Edits to a minibinder against a DUF192 protein

The target is a DUF192 domain-containing protein from Rhodobacterales.

Target sequence: MGKRGSTAFIGATFATLGFAGASFAACSQDTVSVRGDFGSAQFTVAVADTIAERSLGLMFVEQMATMQGMLFVYERPQSVSFWMRNTLIPLDLVFVDETGVIRNMSAMAQPLDETPIFGGSDIQFVLEINGGLADRLGLDVGDEMQHISFGADAVWPCAPS

Starting binder sequence: EDEEELDEELKEIFEEYIEEYKKKPNLNGFESDEDISVAELVEEMMKAYKRHRKPFPVKPFII

Computed backbone of the complex, before any changes:
Amino acid sequence: MGKRGSTAFIGATFATLGFAGASFAACSQDTVSVRGDFGSAQFTVAVADTIAERSLGLMFVEQMATMQGMLFVYERPQSVSFWMRNTLIPLDLVFVDETGVIRNMSAMAQPLDETPIFGGSDIQFVLEINGGLADRLGLDVGDEMQHISFGADAVWPCAPS
Amino acid sequence: EDEEELDEELKEIFEEYIEEYKKKPNLNGFESDEDISVAELVEEMMKAYKRHRKPFPVKPFII
Repeated sequence: MGKRGSTAFIGATFATLGFAGASFAACSQDTVSVRGDFGSAQFTVAVADTIAERSLGLMFVEQMATMQGMLFVYERPQSVSFWMRNTLIPLDLVFVDETGVIRNMSAMAQPLDETPIFGGSDIQFVLEINGGLADRLGLDVGDEMQHISFGADAVWPCAPS
Repeated sequence: EDEEELDEELKEIFEEYIEEYKKKPNLNGFESDEDISVAELVEEMMKAYKRHRKPFPVKPFII
């Protein structure tokens, strides 16, 4: 019985995905997932994980697709501050600790505003997305983030293998 | 020619950024350790700009 059309079910294989908990699928460099009371969302990101890349950030970017963003990755938890110098679009800034938990957010950071925004202490990751999107999705402090850059202590780890 | 002129404009912008950064460490996650020279950091920012801007539309520099 080789009915490929009949496999429109459920894909028992998808059911085997039994991913009720941690995802079995490998994380990818360009995908950040966030989960919380709101549900879950995925963003397509560029990763900034060197001093130069983080310094540049989203400077001069004129637009991003709705679910596009940038993930800033630090080598260790630290106190971070951000500004919008040379940044042309409004952004939501999402500050994440070393375990992948959102600790703080700054909504609608204004283009070209050079006033420093303190993100918190013990921050190791920062997600920048289009301004206003965090509120529309319902992201909140305490929500959990997943990305290949998060280490073994992540609260939402990538697949075990 | 146009690419070279844009590169010079970007270098000047990044140099100015670094001068302001030295007054406010940890801005945009830059650590306060300043082992890297200004010229070296500018070149690395130029490389990052060209590498990371492919997925994002950027405003052309106009003087």

Binding has not been measured, and every structure and outcome described here is a computed prediction.

The first round changes the binder's F to L at position 61, in the loop at its C-terminal end, and the edit is predicted to be neutral. Neither version can be placed reliably on the target, so there are no contacts to compare. The starting design remains the incumbent, the best design so far and the one on which the next edit is made.

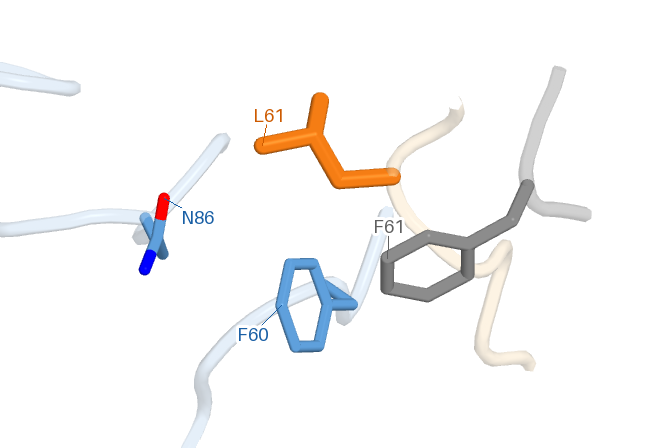
F to L at binder position 61 with target F60 and N86, showing the old side chain in gray, the new one in orange and target residues in blue. Only one of the repeated predictions is pictured each time, with dashes for its possible hydrogen bonds; the description keeps to bonds found in a majority of the models.

Round two tries Y to F at position 17, in the first helix, and computed binding stays about level. The incumbent's placement is uncertain, while in the variant F17 rests against target M59 and R85. That contact brings no clear gain, and Y17 stays.

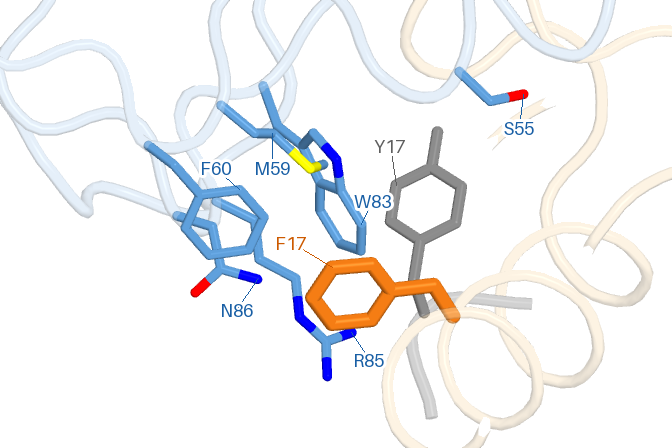
Y to F at binder position 17, with target S55, M59, F60, W83, R85 and N86.

In round three, F to Y at position 30 leaves predicted affinity about where it was. The tyrosine, in the loop between the helices, lies against target Q78, but its added hydroxyl appears to offer little. The edit is not kept.

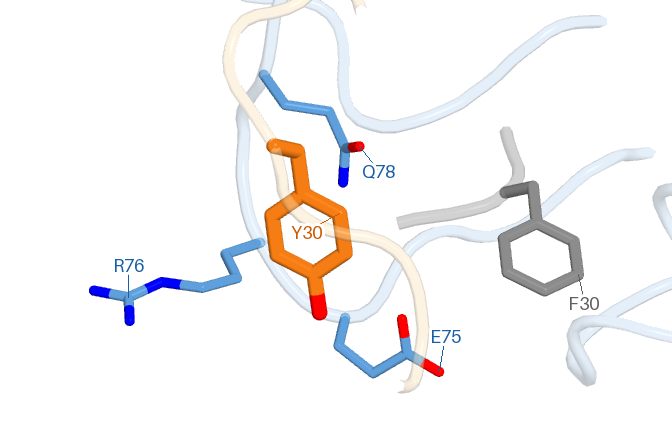
F to Y at binder position 30, with the old binder overlaid on the new pose beside target E75, R76 and Q78.

Round four makes M to I at position 45, in the second helix, and predicted affinity falls. Neither design has a dependable pose to explain this. Isoleucine branches near the backbone and may fit less well than flexible methionine. M45 is retained.

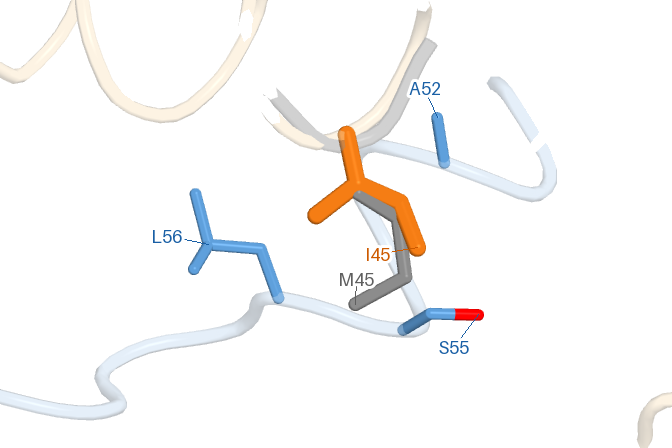
M to I at binder position 45, with target A52, S55 and L56.

Y to M at position 17, in round five, is computed to be neutral. Like phenylalanine before it, methionine meets target M59 and R85, which suggests that this first-helix site accepts several large, mostly nonpolar side chains. The incumbent is unchanged.

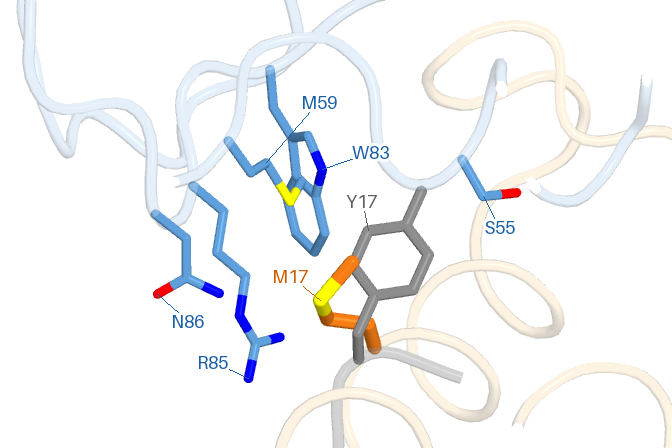
Y to M at binder position 17, with target S55, M59, W83, R85 and N86.

With F to Y at position 14 in round six, computed binding goes down. The edit adds only a hydroxyl to this first-helix residue, which could be costly in nonpolar surroundings, but both poses are too uncertain to tell. F14 stays.

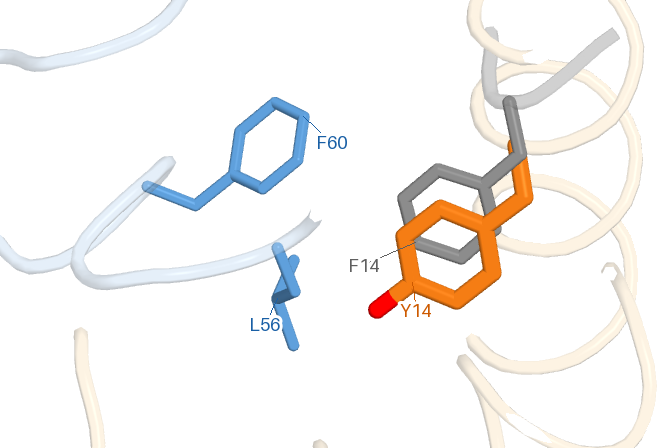
F to Y at binder position 14, with target L56 and F60.

Round seven, I to R at position 13, is predicted to be deleterious. A long, charged side chain replaces a hydrophobic one in the first helix. Again no reliable contacts account for the result, and the edit is dropped.

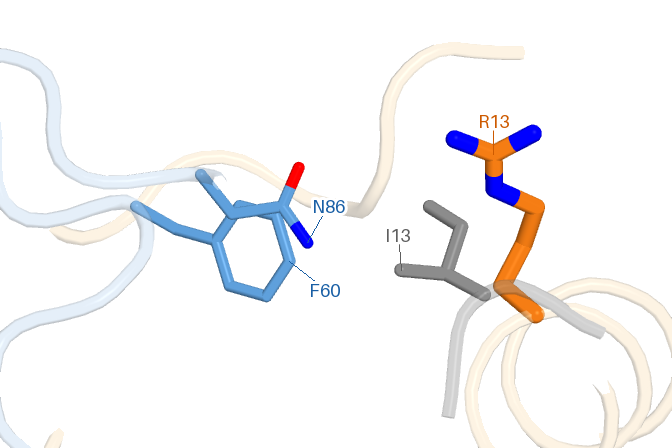
I to R at binder position 13, with target F60 and N86.

Round eight changes P to K at position 55, and predicted affinity rises. The binder now has a defined pose, in which the backbone of K55, at the end of the second helix, forms a hydrogen bond with target Q68. Proline restricts the backbone and lacks an amide hydrogen, so its removal may matter more than the lysine's charge. This variant becomes the incumbent.

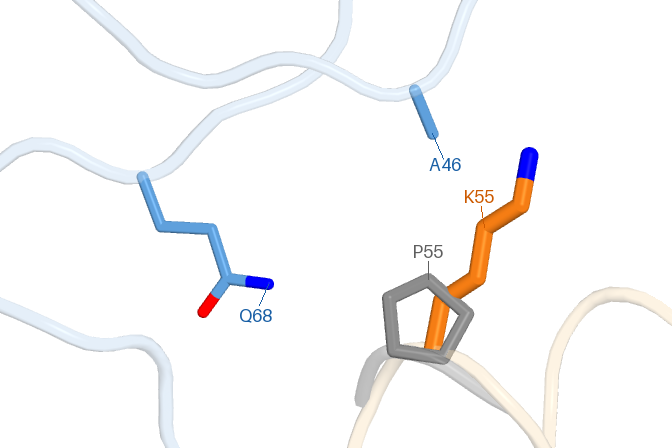
P to K at binder position 55, with target A46 and Q68.

Round nine combines E to D at position 31, M to E at position 45 and A to K at position 48, and computed binding goes down sharply. In the incumbent, loop residue E31 sits near the similarly charged target E75. On the second helix, M45 contacts target A52 and S55, and A48 lies against target E53. The variant no longer has a reliable placement. Putting a charge where M45 packs is a plausible cause, but the edits cannot be judged separately. None is kept.

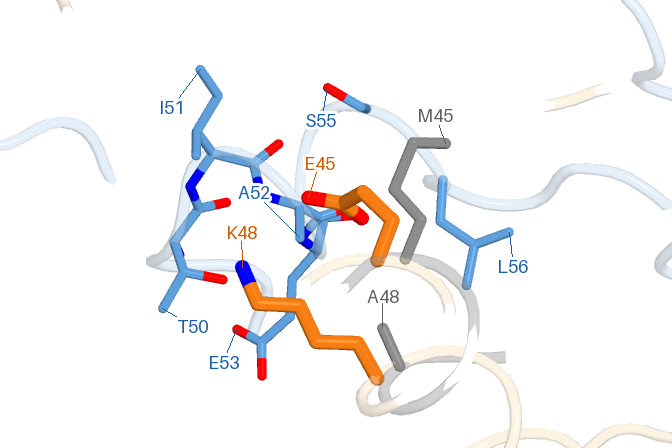
M to E at binder position 45 and A to K at position 48, with the variant overlaid on the earlier pose beside target T50, I51, A52, E53, S55 and L56.

In round ten, K to L at position 55 is predicted to be neutral. The backbone bond to target Q68 gives way to glancing contact with target A46 and Q68, while binder H52 gains a hydrogen bond to the backbone of target G57. Leucine doing about as well supports the idea that losing proline is what counts here. K55 remains.

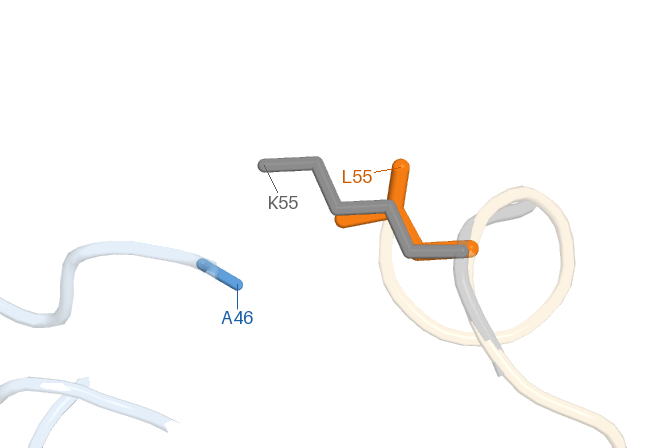
K to L at binder position 55, with target A46.

Round eleven brings together Y to M at position 21, N to D at position 28 and E to A at position 44, a set computed to be favorable. In the first helix, Y21 has no consistent target contact, whereas M21 brushes target S55 and W83. In the loop, D28 keeps the asparagine's backbone pairing with target S81 and adds a hydrogen bond to target W83, whose ring NH suits an acceptor. Position 44, in the second helix, only grazes target A52 before and after. The new bond may contribute, though no edit is tested alone. All three pass into the incumbent.

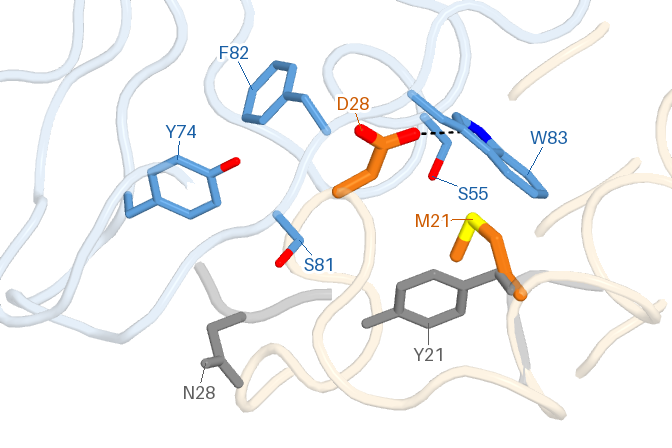
N to D at binder position 28 and Y to M at position 21, with the old binder overlaid on the new pose beside target S55, Y74, S81, F82 and W83.

Round twelve makes H to L at position 52, in the second helix, and computed binding goes up. Histidine contacts target L56, L58 and V61 and hydrogen bonds to the backbone of target M59; leucine keeps only target L56 and V61. Elsewhere, binder M21 settles against target W83, and binder Y49 leaves target L56. A nonpolar side chain probably suits this hydrophobic patch well enough to outweigh the lost bond. L52 is carried forward.

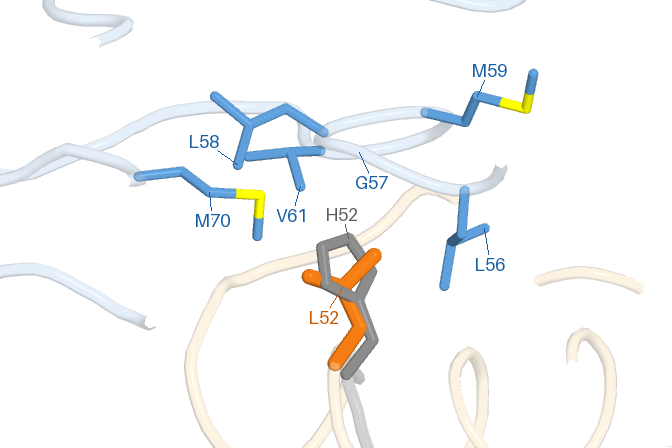
H to L at binder position 52, with target L56, G57, L58, M59, V61 and M70.

With M to V at position 21 in round thirteen, predicted affinity rises. Valine only skims target W83, where methionine packed, but the rest of the first helix gains: I13 meets target F60, Y17 hydrogen bonds to target S55, and E20 lies against target R85. The shorter side chain may let the helix seat better. V21 joins the incumbent.

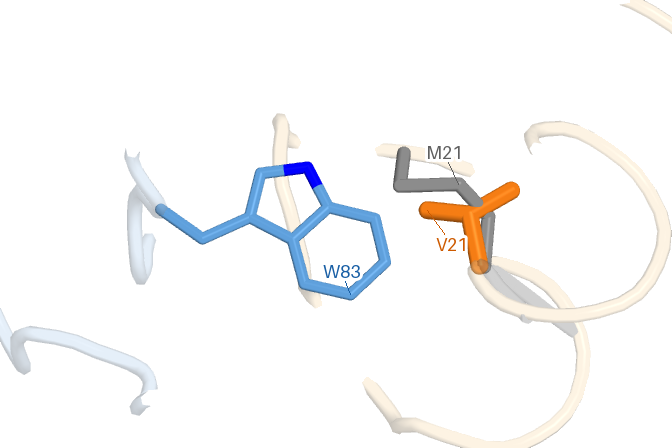
M to V at binder position 21, with target W83.

Round fourteen, E to P at position 16, is computed to be strongly unfavorable. E16 lightly touches target R85, and proline makes no lasting contact. Binder L10 loses target F60, Y17 shifts its hydrogen bond to the backbone of target S55 and gains contact with target R85, and binder E20 trades packing on that arginine for a salt bridge. Proline probably distorts the first helix at a cost the new contacts cannot repay. E16 stays.

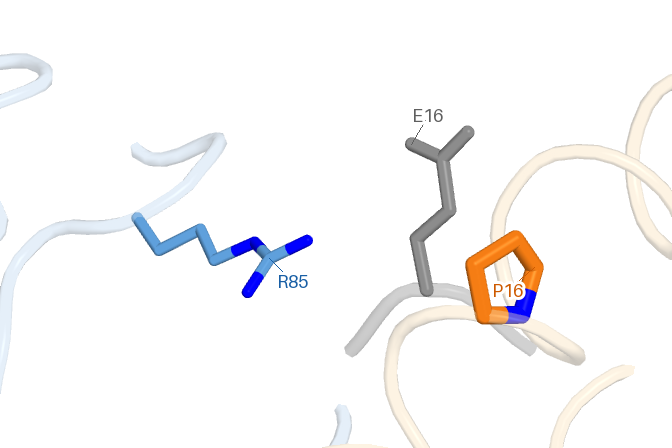
E to P at binder position 16, with target R85.

E to S at position 31, in round fifteen, leaves computed binding essentially unchanged. Either loop residue makes only marginal contact with target Q78, so the charge seems to matter little. The incumbent stands.

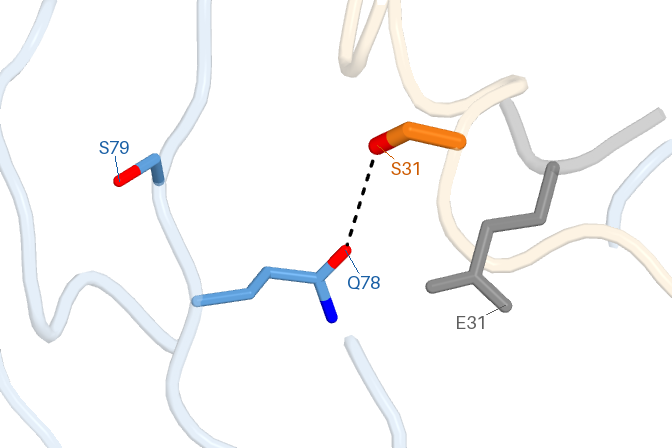
E to S at binder position 31, with target Q78 and S79.

Round sixteen tries K to F at position 59, and predicted affinity holds about steady. This residue in the C-terminal loop keeps its backbone pairing with target F60 but loses the lysine's contacts with target E62 and L88. The backbone may therefore be its main contribution. The edit is not adopted.

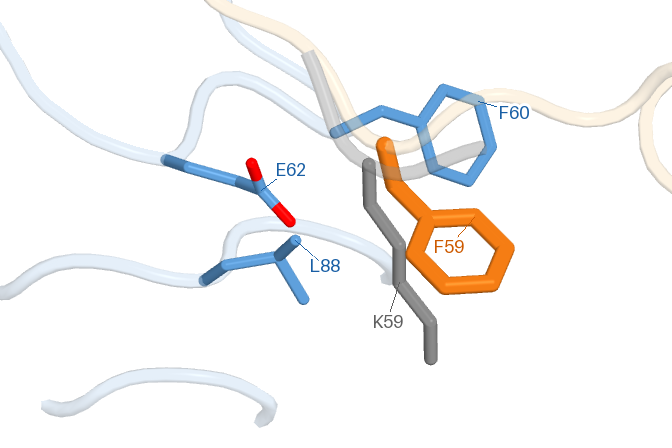
K to F at binder position 59, with target F60, E62 and L88.

The best design overall is the incumbent from round thirteen, with predicted binding far better than at the start. It carries Y to V at position 21, N to D at position 28, E to A at position 44, H to L at position 52 and P to K at position 55, and its interface is modelled with confidence.

Final binder sequence: EDEEELDEELKEIFEEYIEEVKKKPNLDGFESDEDISVAELVEAMMKAYKRLRKKFPVKPFII

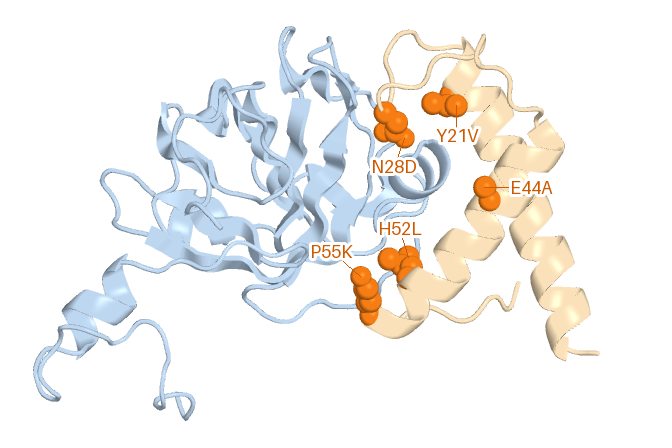
The whole final complex, with the target in pale blue, the binder in pale orange and side chains that differ from the start as orange spheres.

The predictions favor a binder that covers target L56, F60 and V61 with nonpolar side chains. Binder L10, I13, F14, Y49, V58 and F61 gather around target F60, while binder L52 and F56 extend the cover to target V61, with leucine preferred to histidine at 52. Position 17 takes a large, mostly nonpolar residue against target M59. Valine does better than methionine at 21, and methionine better than isoleucine at 45, beside target A52 and S55.

The modelled polar contacts rely largely on the backbone: binder N26 and D28 pair with target S81, K55 bonds to target Q68, and P57 and K59 pair with target E62 and F60, respectively. Binder L27 against target F82 and W83, and the salt bridge from binder R51 to target E53, suggest hydrophobic and positive side chains at those respective sites, though neither is tested. Positions 31, 55 and 59 allow some variation. The predictions argue against proline at 16 or 55 and, less certainly, against arginine at 13, tyrosine at 14 and the combination that puts charges at 45 and 48.